# Reading a minibinder interface on the glycerol operon regulatory protein

The surface this binder covers on the glycerol operon regulatory protein from Actinomycetota has two parts: a helical patch rich in arginine and lysine, and a neighbouring pair of strands joined by a short loop. The structures and outcomes described here are all computed predictions, not measurements.

Target sequence: MSTSATSGTPAPTPGSPSPVGSVDKALALLEVLAAAGPEGRSLRDIAAAAGLNKASVHRLLRALLHRGFAEQSPADQRYRLGASALELARSFGGGEELPARFAPALASISQQTEELVHLGQLDGPRVLYLDKVEPERTLRVWSRVGRRAPAARTAMGRALLAADGIRAEALSAFAAATGAAGTGTAGTGAAGAGAVLSPARLSAVVEQAALRGWAEEVEENEAGIACVGVALVRPVGRSVAVSVTGPLERLGQARRAQIGELLRETLARLAPEEFTVAPRE

Starting minibinder, 92 residues: SSRREMRRMLKQIFMSYYRYLKSEDSGKDKEMEDEIFAQKKEFSRRHGIEIRYIIDILQSVFPEAIESEDEASAFFEDNADAMLDILEAHRR

Predicted structure:
């Protein structure tokens, strides 16, 4: 936070632009390039995707090119993510490459369940999605690697809170964050689907996850969707969690318990050696 | 003579790119892009300079103050020798 020479800077007006609009726009362009993949995009397509004029995109791309976050191919003139993005990604998590290391376990769980599988970690009061394995079924359950969701409303987050021993008053910040994320727009689910989660309710679900050995989330993010999650701990480093997500009609109570045990058994066998499935309390 | 031709062709590319950046007719964008690329390829063929160096020049230009064709032309003329020196250093 920078200090202003003119103390008493007015509070931002609702609808005000970001304090540093050019930084926001440059980061948005990175997201556009990431979505384009190895095929890349022309300047005109980037401009359309970002809702910016071509001259503005040119100037922002100059900054990204200068830092190596973008590159322009002489062969087709298209722009792609540059090598700095790879270097940045490799530094994430201390260079651990957790997605690659968990890939055998995630693939096995995906094969056994035929549902959406995620890998995640806590990032403050949220869960950061590190990897996914999509089912072969033609099912539209949207998710994206790199997305963050309120930990208190996810099966992975609840499992991580349980495994890391976060209890009582320490849960208040996690519960409070459910109101800030806007995740209560998950459709026409059960009575709890949009409500801010109370610390008492969160404490109850975390304690149950610790006793049972897996966490659940049923229609609290999206109507018709349920998740089961299991955490893994290690002596040094952050815990991780793995989840199975699918339509509630396939993930009834008995099936969720089966998946909870399946996750524990498969991860115990296939997770990297330093990780242990979080013990039941 | 060769340098004069390089200058003329580079100016063509520069001004075409300026017009492309300023154009609000999105229906012509692909055509303009294709024409600029063709100009870059012909420059590269004639002068033995890889397209990537032409890209580098274009990446370094168009400060925020260029707002007309006259300003773009003047900017090019003011900087043409420096641009050509860079390109000639990379001639095969």
């Amino acid at each position: 936070m920078s200090t202003s020479a003119t103390s008493g800077t007015p509070a931002p007006t609702p609808g005000s632009p970001s304090p540093v609009g050019s930084v926001d726009k440059a980061l948005a362009l990175l997201e556009v390039l990431a979505a384009a993949g190895p095929e890349g995009r022309s300047l005109r397509d980037i401009a359309a995707a970002a809702g910016l004029n071509k001259a503005s995109v040119h100037r922002l791309l100059r900054a990204l090119l200068h830092r190596g976050f973008a590159e322009q191919s002489p062969a087709d003139q298209r722009y792609r993510l540059g090598a700095s993005a790879l270097e940045l990604a490799r530094s994430f998590g201390g260079g651990e490459e957790l997605p690659a290391r968990f890939a055998p376990a995630l693939a096995s769980i995906s094969q056994q369940t035929e549902e959406l599988v995620h890998l995640g970690q806590l990032d403050g009061p949220r869960v950061l999605y590190l990897d996914k394995v999509e089912p072969e079924r033609t099912l539209r359950v949207w998710s994206r690697v790199g997305r963050r969701a309120p930990a208190a409303r996810t099966a992975m987050g609840r499992a991580l809170l349980a495994a890391d021993g976060i209890r009582a008053e320490a849960l208040s910040a996690f519960a409070a964050a459910t109101g800030a994320a806007g995740t209560g727009t998950a459709g026409t689910g059960a009575a709890g689907a949009g409500a801010v989660l109370s610390p008492a309710r969160l404490s109850a679900v975390v304690e149950q996850a610790a006793l049972r050995g897996w966490a659940e989330e049923v229609e609290e993010n999206e109507a018709g969707i349920a998740c089961v999650g299991v955490a893994l701990v290690r002596p040094v480093g952050r815990s991780v969690a793995v989840s199975v997500t699918g339509p509630l009609e396939r993930l009834g109570q008995a099936r969720r318990a089966q998946i909870g045990e399946l996750l524990r058994e498969t991860l115990a066998r296939l997770a990297p050696e330093e990780f242990t499935v979080a013990p039941r309390e | 003579s060769s340098r004069r031709e390089m200058r003329r062709m580079l100016k063509q590319i520069f001004m075409s790119y300026y017009r492309y950046l300023k154009s609000e007719d999105s229906g012509k964008d692909k055509e303009m892009e294709d024409e600029i690329f063709a100009q870059k390829k012909e420059f590269s063929r004639r002068h033995g300079i890889e397209i990537r160096y032409i890209i580098d020049i274009l990446q370094s230009v168009f400060p925020e103050a260029i707002e007309s064709e006259d300003e773009a032309s003047a900017f090019f003329e003011d900087n043409a020798d420096a641009m050509l020196d860079i390109l000639e250093a990379h001639r095969r």

Binder helix 1 lies against the target's Leu43, Lys54, Ala55 and His58. Helix 2 runs from the target's Arg44 and Lys54 to its Ala75 and Gln77. Helix 3 and the following loop reach the target's Pro74, Gln72, Leu65, Arg62 and Arg59. Each trial mutates the working design, meaning the best binder so far, and is compared with it.

## The loop after helix 3, and helix 1

Carrying Val61Ile/Phe62Asp, the binder is predicted to bind more strongly than the starting design. Its Phe62 only grazes the target's His58 and Arg62, whereas Asp62 forms a salt bridge with that arginine. Ile61 gains a backbone hydrogen bond to the target's His58, and the binder's Glu64 pairs with the target's Arg59. An acidic loop plausibly suits this basic helix, though neither mutation is tested alone. Both enter the working design.

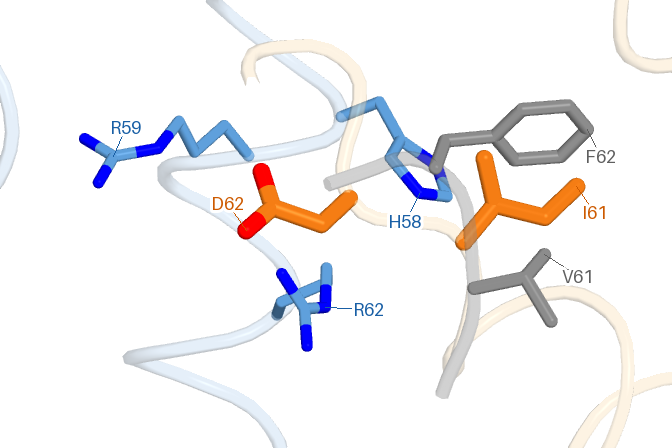
Val61Ile/Phe62Asp beside the target's His58, Arg59 and Arg62, with old side chains gray, new ones orange and target residues blue. These views use one predicted model apiece and draw its polar contacts as dashes; the text follows the consensus of the predictions, so the two can differ.

Following Tyr20Gln/Pro63Val, predicted affinity falls far below that of the working design. The binder's Tyr20 packs against the target's Leu43 and Lys54 and hydrogen-bonds to the backbone of its Arg44. Gln20 keeps only a main-chain hydrogen bond to Lys54. Val63, meanwhile, loses proline's contact with the target's Ala55 and His58. Either loss could be responsible, and the pair is dropped.

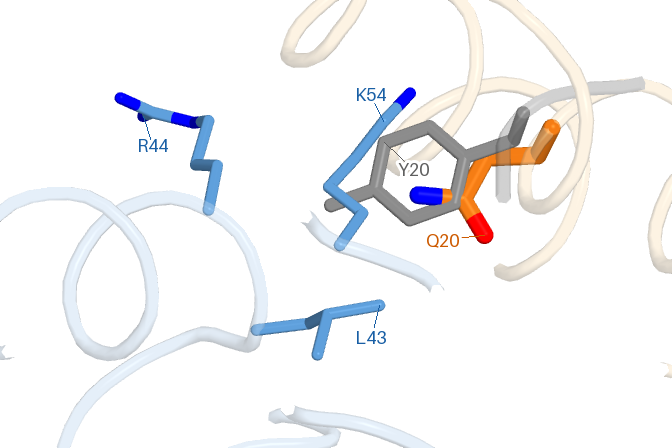
Tyr20Gln near the target's Leu43, Arg44 and Lys54.

For Tyr20Ile/Leu21Trp, the model predicts a much weaker interface. It cannot place this binder confidently, so we can reason only from the old contacts. Isoleucine lacks the flat ring of Tyr20, and tryptophan may be too bulky where Leu21 meets the target's His58. Neither is kept.

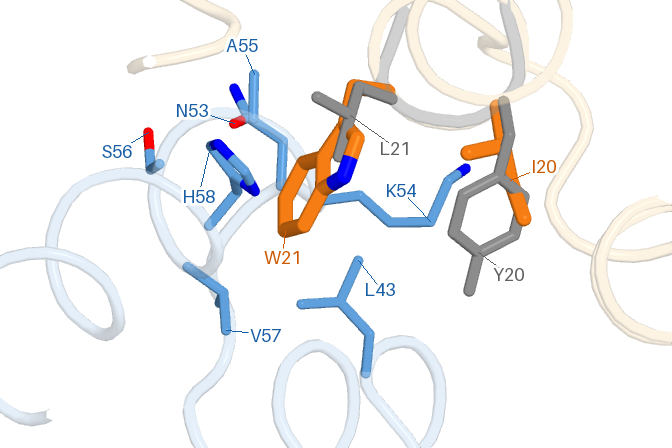
Tyr20Ile/Leu21Trp laid onto the earlier design's pose, near the target's Leu43 and its stretch from Asn53 to His58.

Think of Lys30Glu/Ile61Asn as a large downgrade to predicted binding. Charge alone would suggest otherwise, since the binder's Lys30, on helix 2, sits close to the target's like-charged Arg44. But lysine also packs against that arginine, and asparagine may disturb the loop where Ile61 bonds to the target's His58. With no reliable pose, the cause remains open, and the working design stands.

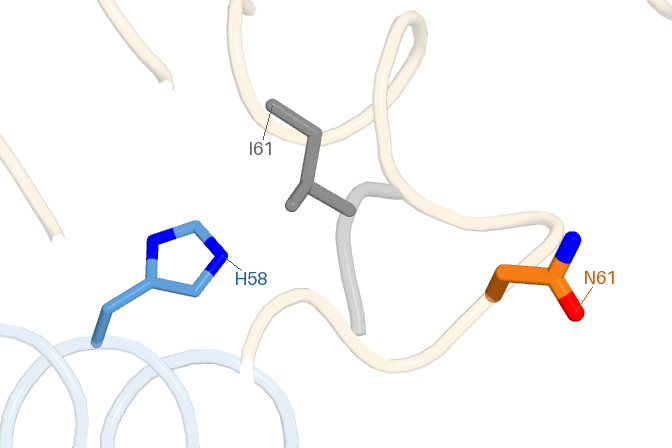
Ile61Asn laid onto the earlier design's pose, beside the target's His58.

## Helix 3 and the target's strands

With Ile55Asn/Gln59Asn, the binder is probably stronger than the working design, going by the prediction. Ile55 packs against the target's Gln72 and Pro74; Asn55 gives up the proline but hydrogen-bonds to the target's Gln77. Asn59 stays against the target's Leu65 and trades a backbone hydrogen bond to its Arg62 for bonds to its Gln72 and Tyr79. Short amides can both donate and accept hydrogen bonds, which seems to suit these polar strands. Both are carried forward.

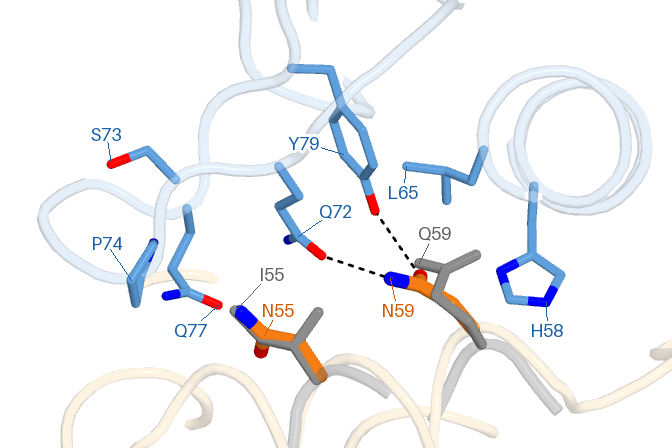
Ile55Asn/Gln59Asn among the target's Leu65, Gln72, Pro74, Gln77 and Tyr79.

After Ile51Val/Pro63Phe, computed affinity increases relative to the working design. Val51 rests on the target's Pro74 just as isoleucine does, and Phe63 keeps the target's His58 while leaving its Ala55. Elsewhere, the binder's Leu21 regains contact with Ala55, and the backbones of its Leu58 and Asn59 bond to the target's His58 and Arg62, although Asn59 loses its bond to Tyr79. The gain may therefore reflect a small reseating of the binder. Both mutations join the working design.

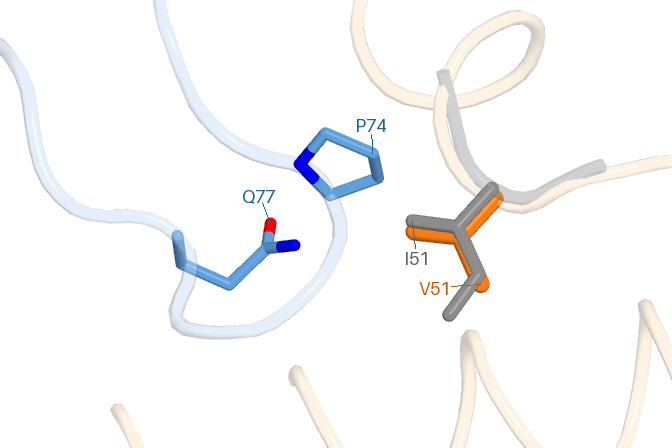
Ile51Val near the target's Pro74 and Gln77.

In the model, Phe37Ser/Asn55Gln weakens the interface considerably. The binder's Phe37 covers the target's Ala75 and Gln77, while the small Ser37 makes no lasting contact. Gln55 still touches the target's Gln72 and Gln77, but without asparagine's hydrogen bond. The binder's Tyr17 and Tyr20 lose hydrogen bonds too, suggesting an effect that spreads across the interface. The pair is discarded.

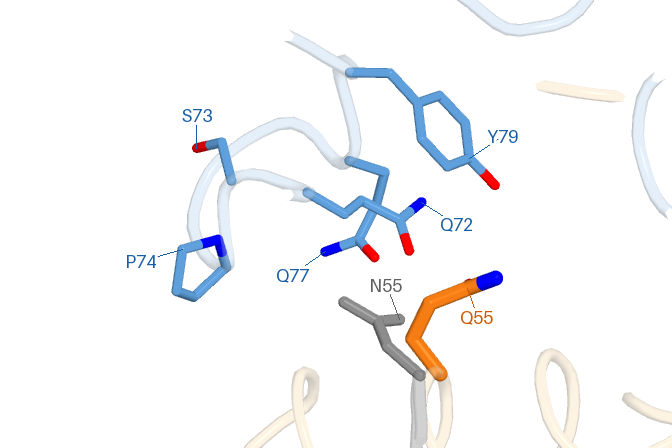
Asn55Gln beside the target's Gln72, Ser73, Pro74, Gln77 and Tyr79.

## Helix 2 and the target's Arg44 and Lys54

Glu33Lys/Phe37Tyr amounts to a severe downgrade in predicted binding. The binder's Glu33 forms a salt bridge with the target's Arg44, so lysine would replace attraction with repulsion. Tyr37 preserves the ring and adds only a hydroxyl. The charge reversal is the likelier culprit, but no dependable pose is available to check, and neither mutation is retained.

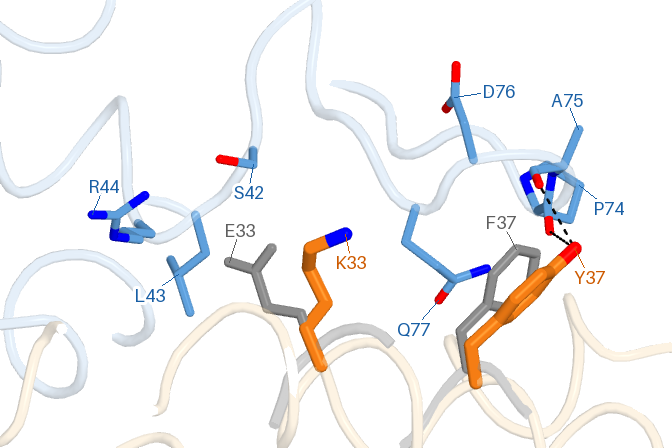
Glu33Lys/Phe37Tyr near the target's Ser42 to Arg44 and Pro74 to Gln77.

Carrying Asp29Lys/Ala65Glu, the binder is expected to be far weaker than the working design. Its Asp29 lies against the target's Arg44 and forms a salt bridge with the target's Lys54, so lysine would put a positive charge beside both. Ala65 only brushes the target's Arg59. Repulsion at position 29 is a reasonable guess, though the variant's placement is uncertain. It is set aside.

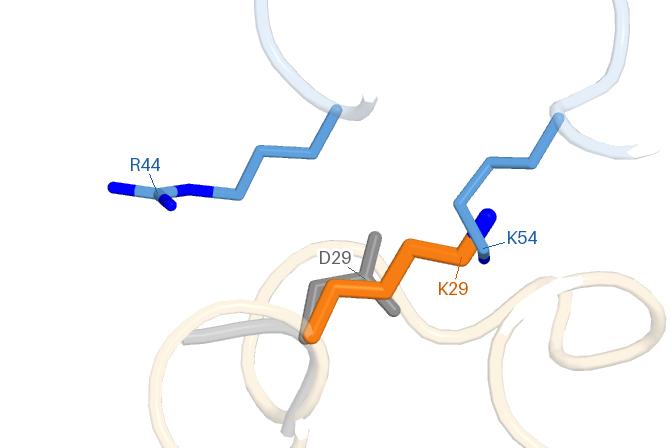
Asp29Lys laid onto the earlier design's pose, beside the target's Arg44 and Lys54.

## Around the target's His58 and Arg62

With Leu58Phe/Ala65Ser, predicted affinity is roughly maintained. Binder position 58 bonds to the target's His58 through its backbone, and phenylalanine does this just as leucine does. Ser65 gives up only a marginal touch on the target's Arg59. Neither side chain appears to contribute much to the interface, and the working design stays as it is.

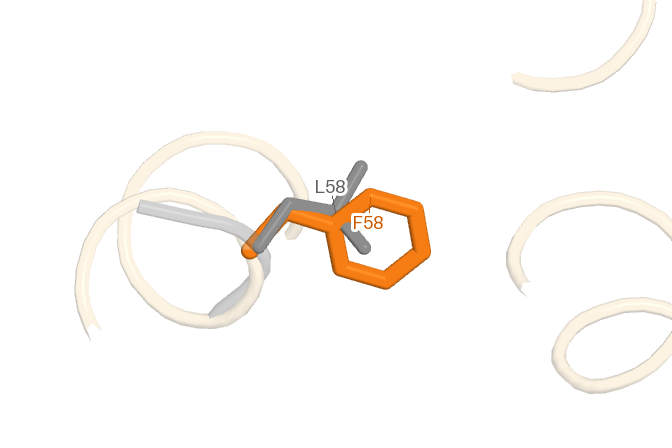
Leu58Phe, with no target residue near enough to be drawn.

The model has Tyr20Asn/Asn59Val weakening the interface. Asn20 keeps the main-chain bond to the target's Lys54, but loses tyrosine's packing there and its bond to the target's Arg44. Val59 packs against the target's Arg62 and Leu65, yet its side chain cannot hydrogen-bond to Gln72, and the binder's Asn55 also lets go of the target's Gln77. The added packing apparently does not cover these losses, so the pair is dropped.

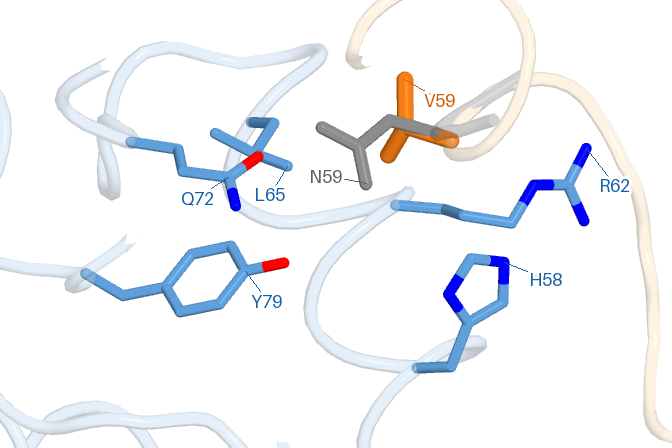
Asn59Val among the target's His58, Arg62, Leu65, Gln72 and Tyr79.

## Where helices 1 and 2 meet the target

Think of Glu33Leu/Lys40Asn as a major downgrade to modelled binding. Leucine cannot reproduce the salt bridge from Glu33 to the target's Arg44, and asparagine may be too short to reach the target's Gln77 as Lys40 does. The model finds no convincing arrangement, and the variant is left behind. Here no positive charge is added, which hints that simply losing the acid is costly.

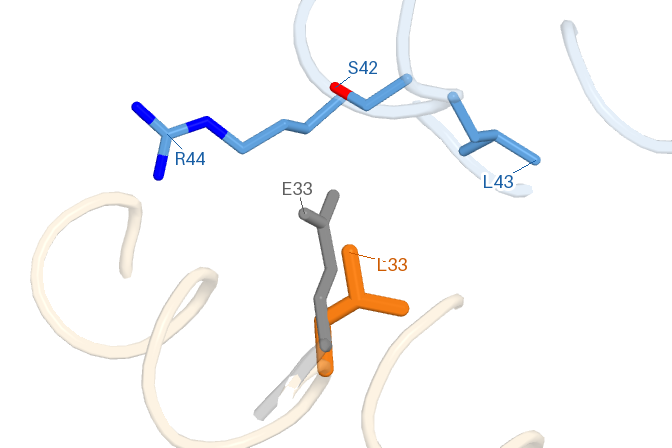
Glu33Leu near the target's Ser42, Leu43 and Arg44.

Carrying Tyr20Phe/Lys40Arg, the binder is predicted to bind about as well as the working design. Phe20 loses the hydrogen bond to the backbone of the target's Arg44 but packs against its Leu43, Arg44 and Lys54. Arg40 only skims the target's Gln72 and Gln77, without lysine's hydrogen bond. Set beside the glutamine, isoleucine and asparagine variants, this suggests that the ring at position 20 matters more than the hydroxyl. The working design is unchanged.

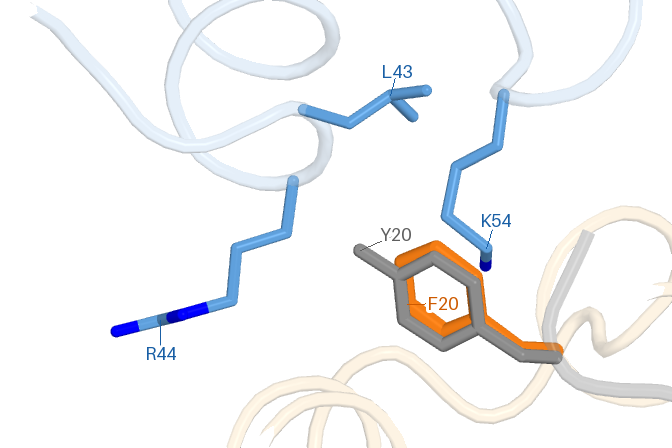
Tyr20Phe against the target's Leu43, Arg44 and Lys54.

Following Leu21Glu/Phe37Gly, predicted affinity drops sharply. The binder's Leu21 nestles among the target's Leu43, Lys54, Ala55 and His58, where glutamate would probably be a partly buried charge. Glycine removes the ring covering the target's Ala75 and Gln77 and tends to destabilize helices. No trustworthy pose emerges to separate these effects, and neither mutation is kept.

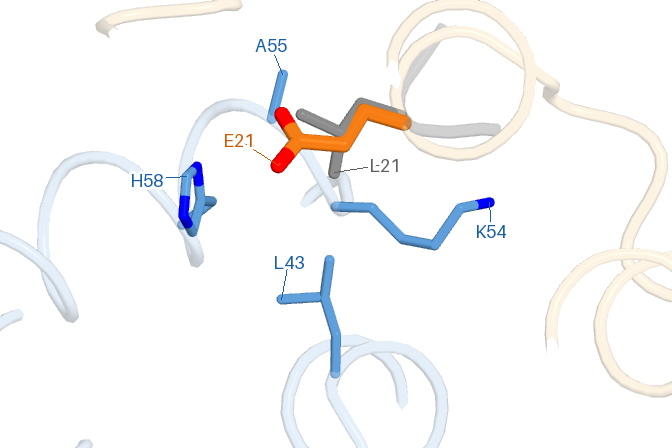
Leu21Glu near the target's Leu43, Lys54, Ala55 and His58.

For Asp29Lys/Ile61Met, the model predicts a greatly weakened interface. Again it cannot settle on a pose. Methionine might unsettle the loop at the target's His58, but Asp29Lys has now fared badly with two different partners, which strengthens the case for an acid facing the target's Lys54. This pair is also dropped.

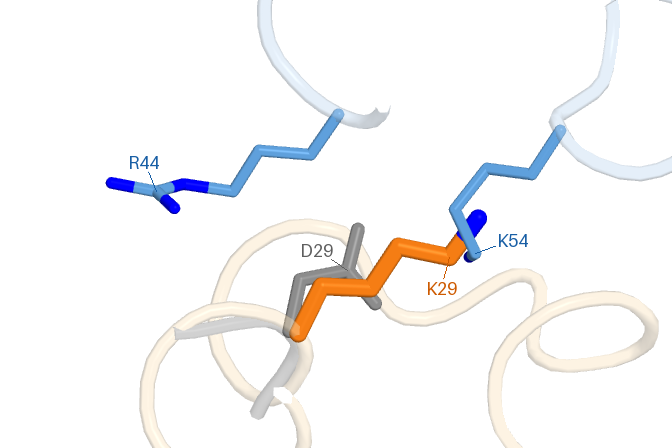
Asp29Lys laid onto the earlier design's pose, next to the target's Arg44 and Lys54.

## What this target wants from a binder

The best design comes from the sixth trial and carries Ile51Val/Ile55Asn/Gln59Asn/Val61Ile/Phe62Asp/Pro63Phe. It is predicted to bind far better than the starting design, with a confidently modelled interface.

Final sequence: SSRREMRRMLKQIFMSYYRYLKSEDSGKDKEMEDEIFAQKKEFSRRHGIEVRYINDILNSIDFEAIESEDEASAFFEDNADAMLDILEAHRR

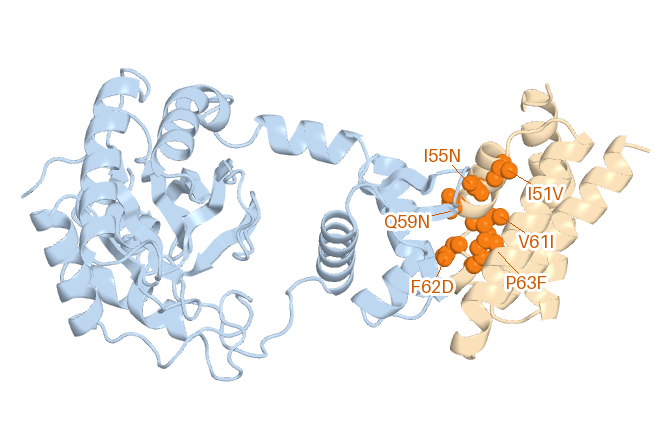
The final complex, with the target pale blue, the binder pale orange and side chains that differ from the start as orange spheres.

Because every trial changes two residues, preferences at single positions are inferences. The predictions favor acids facing the target's basic residues: binder Asp29 at Lys54, Glu33 at Arg44, and Asp62 and Glu64 near the arginine-rich helix, where both pair with Arg59 in the final model.

They also favor nonpolar packing, with an aromatic ring at binder position 20, leucine at 21, and phenylalanine at 37 over the target's Ala75 and Gln77. The binder's Tyr17 and Phe63 rest against the target's His58, and its Ile61 bonds there through the backbone. Toward the target's Gln72 and Gln77, short amides at binder positions 55 and 59 fare best, with Val51 resting on the target's Pro74. Binder positions 58 and 65 appear more forgiving.

The predictions argue against reversing the charge at binder position 29 or 33, removing the acid at 33, stripping the ring from 20 or 37, and putting a bulky or charged side chain at 21.